# Nanobody mutants against a putative Bacteroidota endonuclease

The starting design was a nanobody (VHH) of 120 residues, modelled against a putative endonuclease from Bacteroidota, or possibly one domain of it. Structures and outcomes were all computed, and nothing was measured in a lab.

Target sequence: MKLFYVYIVECSDKSYYTGFTSNLDKRIVEHNVGTHDNAYTLKRRPVILKWTEQFTDLNPAIAVEKQIKGWSHKKKRHL

Starting nanobody: QVQLQESGGGLVQPGGSLRLSCAASGLTSRPIQMSWYRQAPGKERELVATTYGKGGVAQYADSVKGRFTISRDNAKNTVSLQMNSLKPEDTAVYYCNLPVILGSRLRDYWGQGTQVTVSS

Predicted starting complex, target first:
């Protein structure tokens, strides 16, 4: 069974980044090593996982990611 | 039930060393990250060090780089912080932190803290 993760990381400048992955452990390592060319998080390490939700279906996960990406910093902090 | 227990704090002279340890019990899966934070009186809690994955990747606060080393023992579910060349400004309560995915959600766990005091 394949799992999907929507997640929020806190960056070194206290901003938030919202992402989606099927391998959360690997993705968080990639953010902090800098091997994935994500310009936002690359310059703002350490990146700390602060929230995630796990899904068994892709479509609900995508919908939640899109919803959260539209949230303000204040709303994300309440998660 | 996940529980964290810190140990290794104490009083040390400037230039001295301490090794903090955090033992985790009740884990059902490997934490994605394991971190040490510290909080001095009247200040906000700050990230000191964190390690990711199986322990090969670490990040440090600028104020401790080159002096502190985080490591983990995955078999014992233990994270340690080796603190060398200690300075008075390192005086704080040090907290172990790890998030765990339980069910479909992330749960954030903290130890009760261990005091480190650096004074002449």

Residues are numbered sequentially along each chain, without an antibody numbering scheme. The nanobody sat across a helix and neighbouring strands. In CDR1, Arg30 formed a salt bridge with target Asp25, while Ile32 and Gln33 met target Leu49. CDR2 lay against the helix, framework Leu47 covered target Pro46 and Ile48, and CDR3 followed target Leu49 through Gln54. This design was the first parent sequence, the best so far against which each mutant was compared.

## Ile32 to Leu, Ile101 to Arg, Ser104 to Asn

Leucine in place of Ile32, arginine in place of Ile101 and asparagine in place of Ser104 were predicted to be strongly deleterious. Ile32 had rested against target Leu24, Asp25, Ile28 and Leu49, Ile101 against target Thr52, and Ser104 had bonded backbone to backbone with target Gln54. The mutant had no reliable placement, and no single mutation could be blamed.

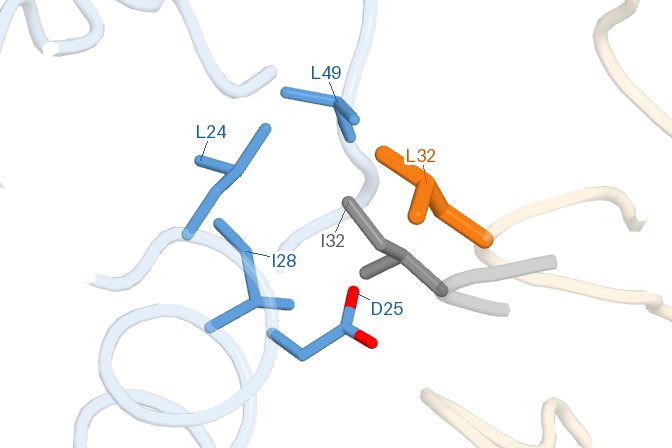
Leucine in place of Ile32 beside target Leu24, Asp25, Ile28 and Leu49, with the old side chain gray, the new one orange and target residues blue. The close-ups each come from a single predicted structure, whose polar contacts are dashed; the text follows the consensus of the predictions, so the two can differ.

## Ile32 to Lys, Gly53 to Ser

Lysine in place of Ile32, with serine in place of CDR2 Gly53, was expected to hurt badly. No dependable pose emerged. Lysine may have brought charge into a largely hydrophobic patch, or serine may have crowded target Asp25 and Val29, which glycine had only grazed.

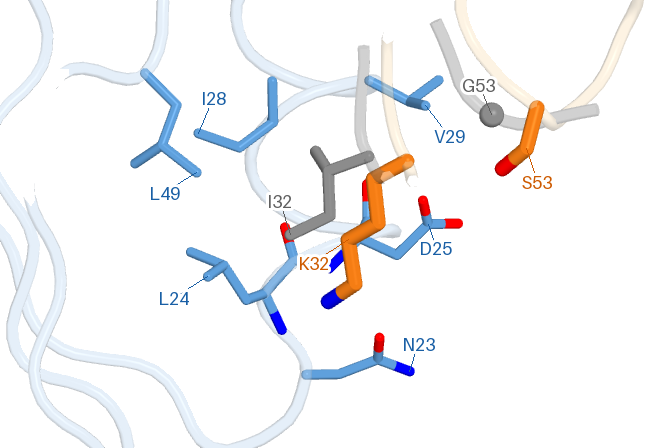
Lysine in place of Ile32 and serine in place of Gly53, overlaid on the parent's pose near target Asp25, Ile28 and Val29.

## Ile32 to Ser, Tyr52 to Leu, Ser104 to His

A large loss was predicted for serine in place of Ile32, leucine in place of Tyr52 and histidine in place of Ser104. The pose became uncertain. Serine offered less hydrophobic surface, and leucine could not reproduce tyrosine's hydrogen bonds to target Asn32 and the Val47 backbone, though neither explanation was isolated.

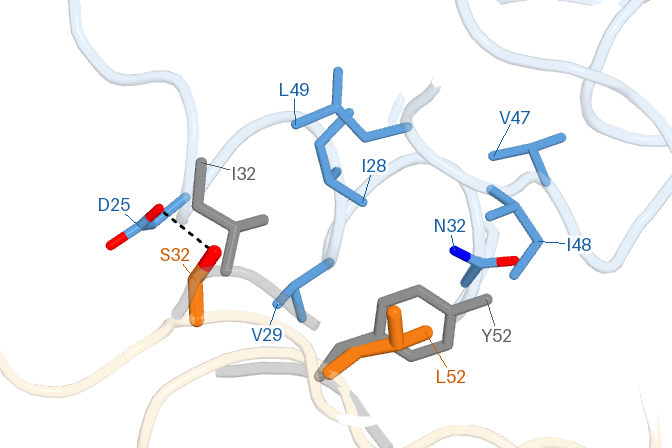
Leucine in place of Tyr52 and serine in place of Ile32, near target Ile28, Asn32 and Val47.

## Pro99 to Ala, Asp108 to Glu

Alanine in place of Pro99 and glutamate in place of Asp108 were predicted to be highly deleterious. Neither original CDR3 residue had touched the target consistently, so contacts did not explain why the mutant lacked a settled pose.

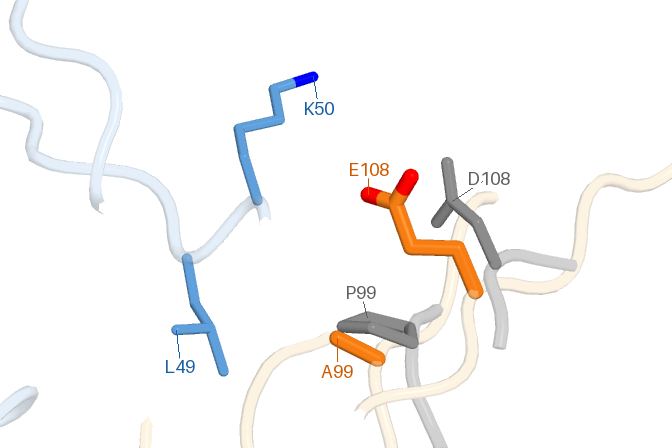
Alanine in place of Pro99 and glutamate in place of Asp108, overlaid on the parent's pose near target Leu49 and Lys50.

## Gln33 to Phe, Tyr52 to Asn

Phenylalanine in place of Gln33, paired with asparagine in place of Tyr52, was expected to hurt greatly. The complex could not be modelled with confidence. Gln33 had hydrogen-bonded to the target Leu49 backbone, which a phenyl ring cannot do, and asparagine removed the ring lying on target Ile28.

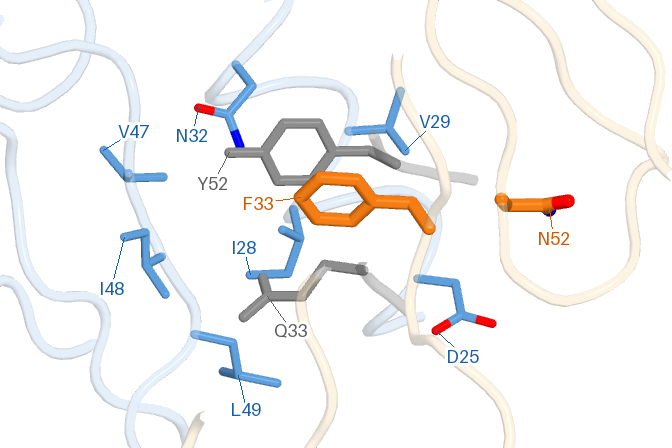
Phenylalanine in place of Gln33 and asparagine in place of Tyr52, near target Ile28, Asn32 and Leu49.

## Pro99 to Ala

On its own, alanine in place of Pro99 was predicted to be strongly deleterious. Again no reliable pose was found. Proline restricts the backbone, so it may have helped shape CDR3 in this parent sequence despite lacking a steady contact.

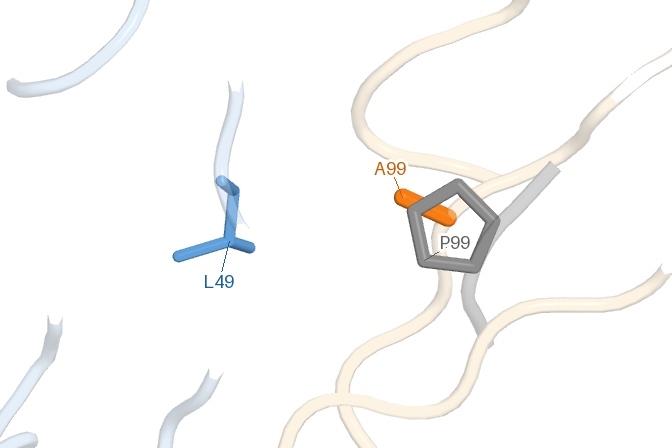
Alanine in place of Pro99, overlaid on the parent's pose near target Leu49.

## Ile32 to Arg, Gln33 to Trp, Leu106 to Ile

Arginine in place of Ile32, tryptophan in place of Gln33 and isoleucine in place of Leu106 were expected to hurt severely. Placement was uncertain. Both CDR1 positions had gained bulk, and the side chain lying along target Leu49 to Thr52 had changed its branching; any of these might have spoiled the fit.

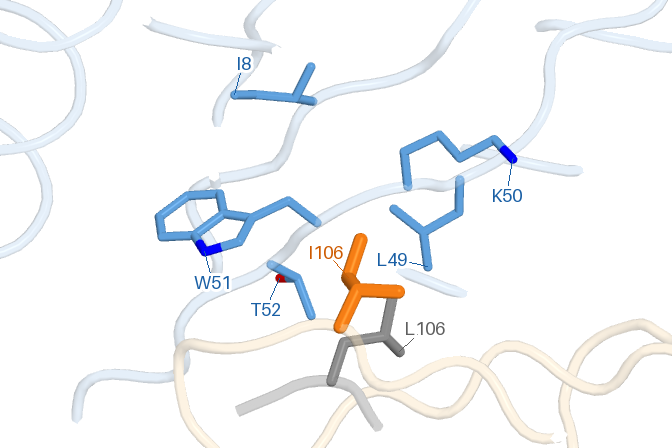
Isoleucine in place of Leu106, overlaid on the parent's pose near target Leu49, Lys50, Trp51 and Thr52.

## Tyr52 to Thr

Threonine in place of Tyr52 was predicted to be beneficial. It kept the packing on target Ile28 and a hydrogen bond to target Asn32, and added contact with target Val29. Tyrosine's bond to the target Val47 backbone passed to binder Gln33, which also reached target Ile28 but stopped packing on target Leu49. The smaller side chain probably made room for this rearrangement. The mutant became the parent sequence.

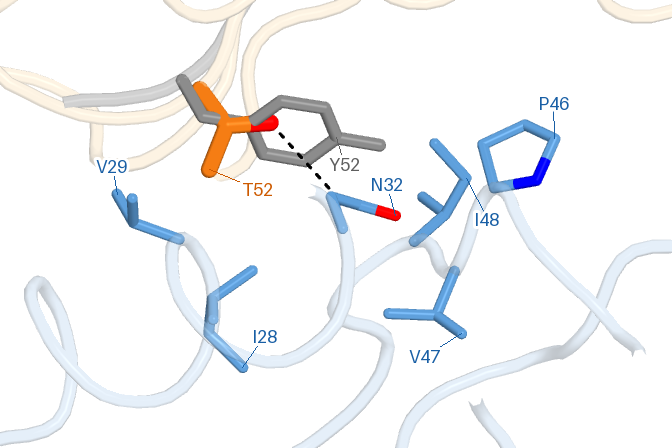
Threonine in place of Tyr52, near target Ile28, Val29, Asn32 and Val47.

## Ser35 to Trp

Tryptophan in place of CDR1 Ser35 was expected to hurt substantially. Serine had just brushed target Ile48, and the mutant found no convincing pose, suggesting too little space for an indole ring.

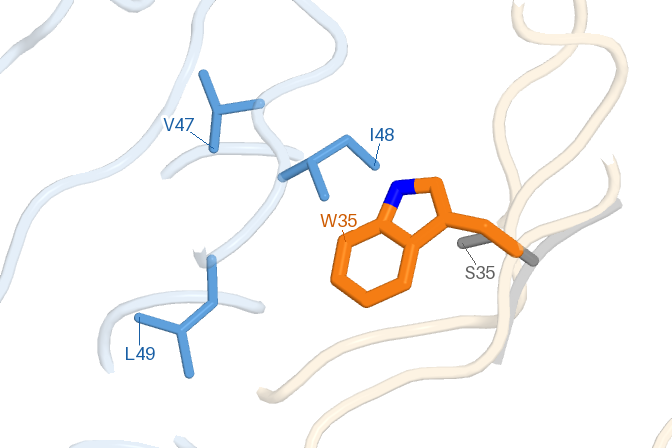
Tryptophan in place of Ser35, overlaid on the parent's pose near target Ile48.

## Leu106 to Arg

Arginine in place of Leu106 was predicted to be highly deleterious. The nanobody adopted a different pose, with arginine against target Tyr5, Leu24 and Gln54. Leucine's site along target Leu49 to Thr52 apparently did not suit a long, charged side chain.

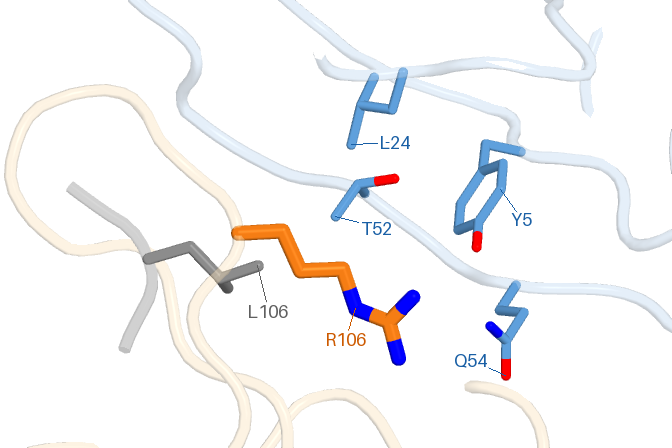
Arginine in place of Leu106 near target Tyr5, Leu24 and Gln54, with the parent overlaid on the new pose.

## Thr52 to Tyr, Ala58 to Thr

Tyrosine in place of Thr52, with threonine in place of Ala58, was expected to hurt considerably. Tyrosine reclaimed the target Val47 backbone, and binder Gln33 lost that bond and its contact with target Ile28. This fitted the earlier preference for threonine, although CDR2 position 58, without steady contacts before or after, may have contributed indirectly.

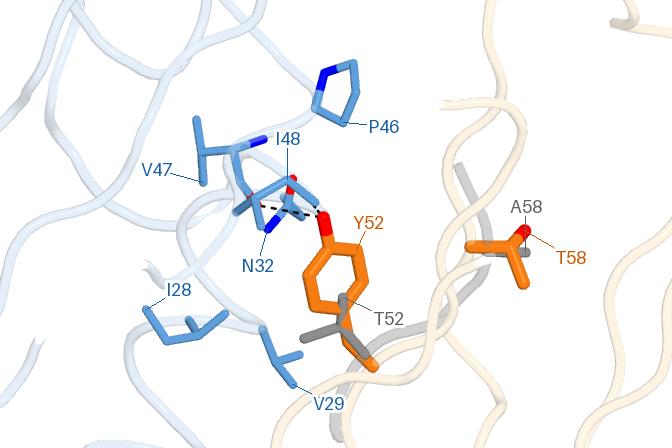
Tyrosine in place of Thr52 and threonine in place of Ala58, with target Ile28, Asn32 and Val47.

## Ser104 to Lys, Asp108 to Pro

Lysine in place of Ser104 and proline in place of Asp108 were expected to help. Lysine kept the backbone bond to target Gln54 and added packing against it, while binder Arg105 regained packing on target Glu53. Proline gave up aspartate's faint contact with target Lys50 but may have stiffened CDR3. Both mutations entered the parent sequence, their contributions unseparated.

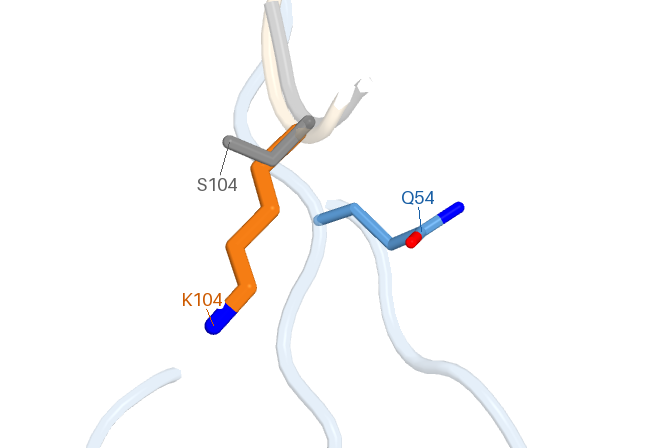
Lysine in place of Ser104 beside target Gln54.

## Ser35 to Leu, Leu106 to Tyr

Leucine in place of Ser35 and tyrosine in place of Leu106 were predicted to be strongly deleterious. Leu35 packed on target Ile48, but Tyr106 missed target Thr52. The binder also lost contact between Leu47 and target Pro46, Lys104's packing on target Gln54, and Thr52's bond to target Asn32. Added bulk may have nudged the surfaces apart.

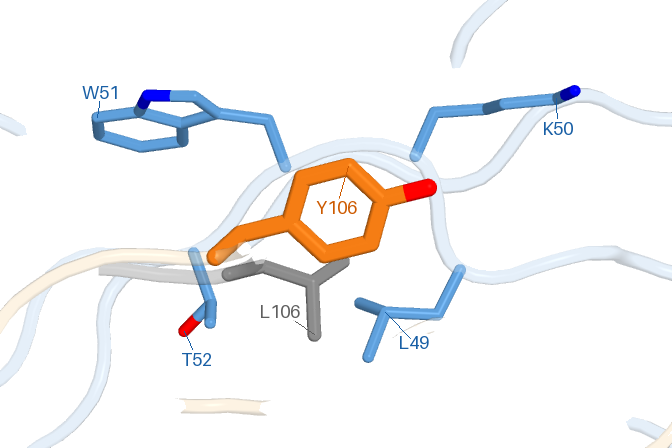
Tyrosine in place of Leu106, near target Leu49, Lys50, Trp51 and Thr52.

## Ile32 to Gln, Pro99 to Val, Ile101 to Lys

Glutamine in place of Ile32, valine in place of Pro99 and lysine in place of Ile101 were expected to hurt badly. No trustworthy pose remained. Polar side chains at the isoleucine sites, facing target Leu24, Ile28 and Thr52, were a plausible cause, as was altered loop shape.

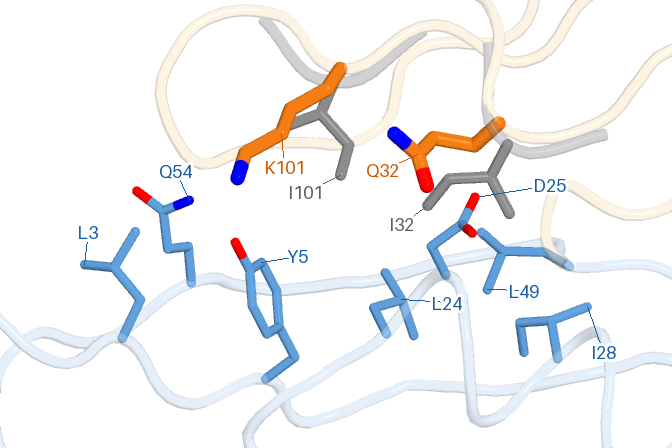
Glutamine in place of Ile32 and lysine in place of Ile101, overlaid on the parent's pose near target Leu24, Ile28 and Leu49.

## Ser35 to Thr, Pro99 to Ala, Lys104 to Arg

Threonine in place of Ser35, alanine in place of Pro99 and arginine in place of Lys104 were together predicted to be beneficial. Arginine kept lysine's contacts, adding a salt bridge to target Glu53 and another hydrogen bond to the target Gln54 backbone. Thr35 only skimmed target Ile48, and Ala99 made no steady contact. Binder Ile32 traded target Ile28 for Leu49, and binder Thr52 lost its bond to target Asn32.

Arginine offered the most visible explanation, but was not tested alone. Ala99, harmful earlier, was tolerated in this background. All three mutations joined the parent sequence.

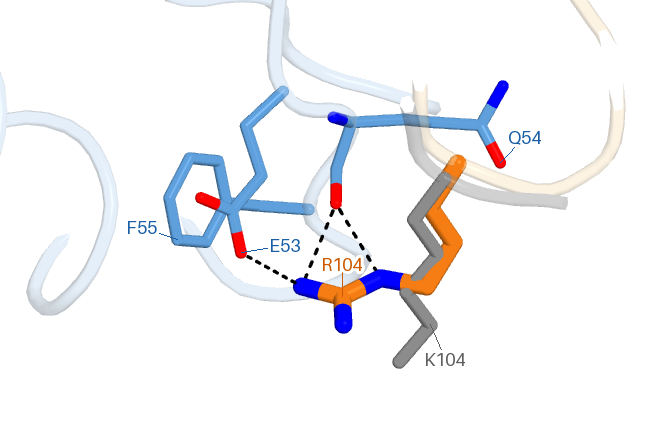
Arginine in place of Lys104, near target Glu53 and Gln54.

## Leu106 to Lys

Lysine in place of Leu106 was predicted to be severely deleterious. Leucine had lain against target Leu49, Lys50 and Trp51, and without it the pose was unresolved. Like arginine, lysine probably placed charge where hydrophobic packing was needed.

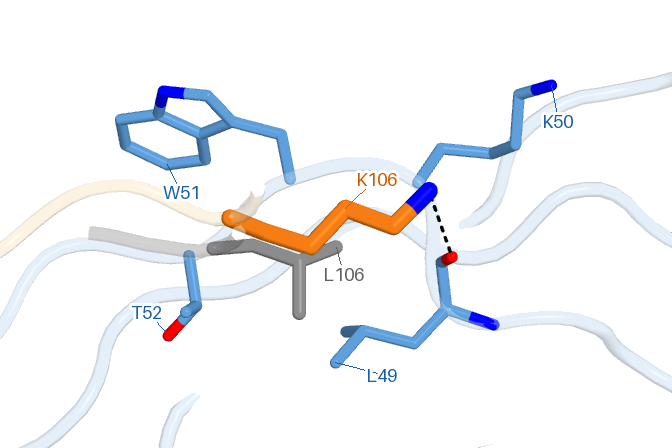
Lysine in place of Leu106, near target Leu49, Lys50 and Trp51.

## Ile101 to Phe, Gly103 to Glu, Leu106 to Pro

Phenylalanine in place of Ile101, glutamate in place of Gly103 and proline in place of Leu106 were expected to hurt greatly. Phe101 packed on target Tyr5, Leu24 and Thr52, but Glu103 made no steady contact and Pro106 lost target Leu49 and Lys50. Binder Arg104 also lost its backbone pairing with target Gln54, suggesting a distorted CDR3.

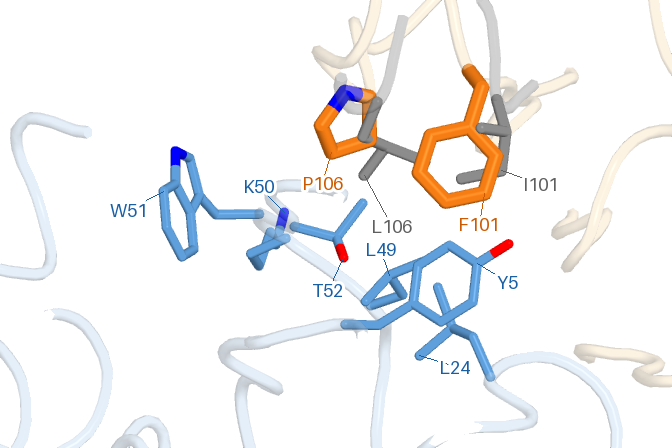
Proline in place of Leu106 and phenylalanine in place of Ile101, near target Tyr5, Leu24, Trp51 and Thr52.

## The resulting design

The best design carried Thr35, Thr52, Ala99, Arg104 and Pro108. It was predicted to be far better than the start, with a confidently modelled interface, although framework Arg45 sat near the like-charged target Lys50.

Final nanobody: QVQLQESGGGLVQPGGSLRLSCAASGLTSRPIQMTWYRQAPGKERELVATTTGKGGVAQYADSVKGRFTISRDNAKNTVSLQMNSLKPEDTAVYYCNLAVILGRRLRPYWGQGTQVTVSS

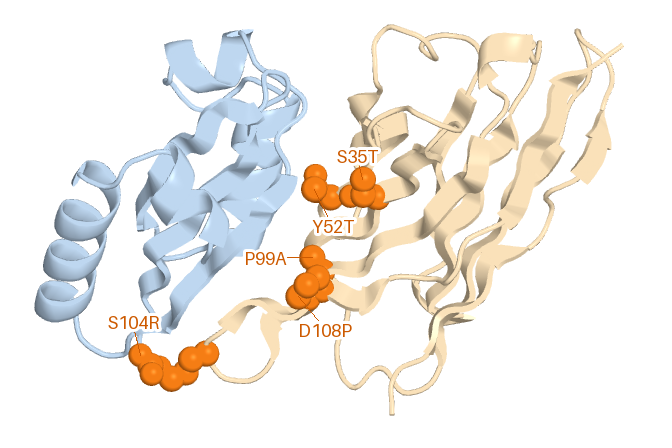
The final complex, with the target pale blue, the nanobody pale orange and side chains differing from the start as orange spheres.

## What the target wants

The predictions favored hydrophobic cover for target Leu24 and Pro46 to Trp51, supplied by binder Ile32, Leu47 and Leu106. Every mutant altering Ile32 or Leu106 fared much worse, though only Leu106 was changed alone. Beside the helix, threonine was preferred to tyrosine at binder position 52, probably letting Gln33 bond to the backbones of both target Val47 and Leu49. Binder Val57 and Gln59 covered target Val29, Asn32 and Val33.

At the edges, the favored design paired binder Arg30 with target Asp25 and binder Arg104 and Arg105 with target Glu53, while keeping the backbone bond to target Gln54. The predictions argued against positive charge at binder position 106, bulk at position 35, and assuming that a mutation at Pro99 would behave alike in every background.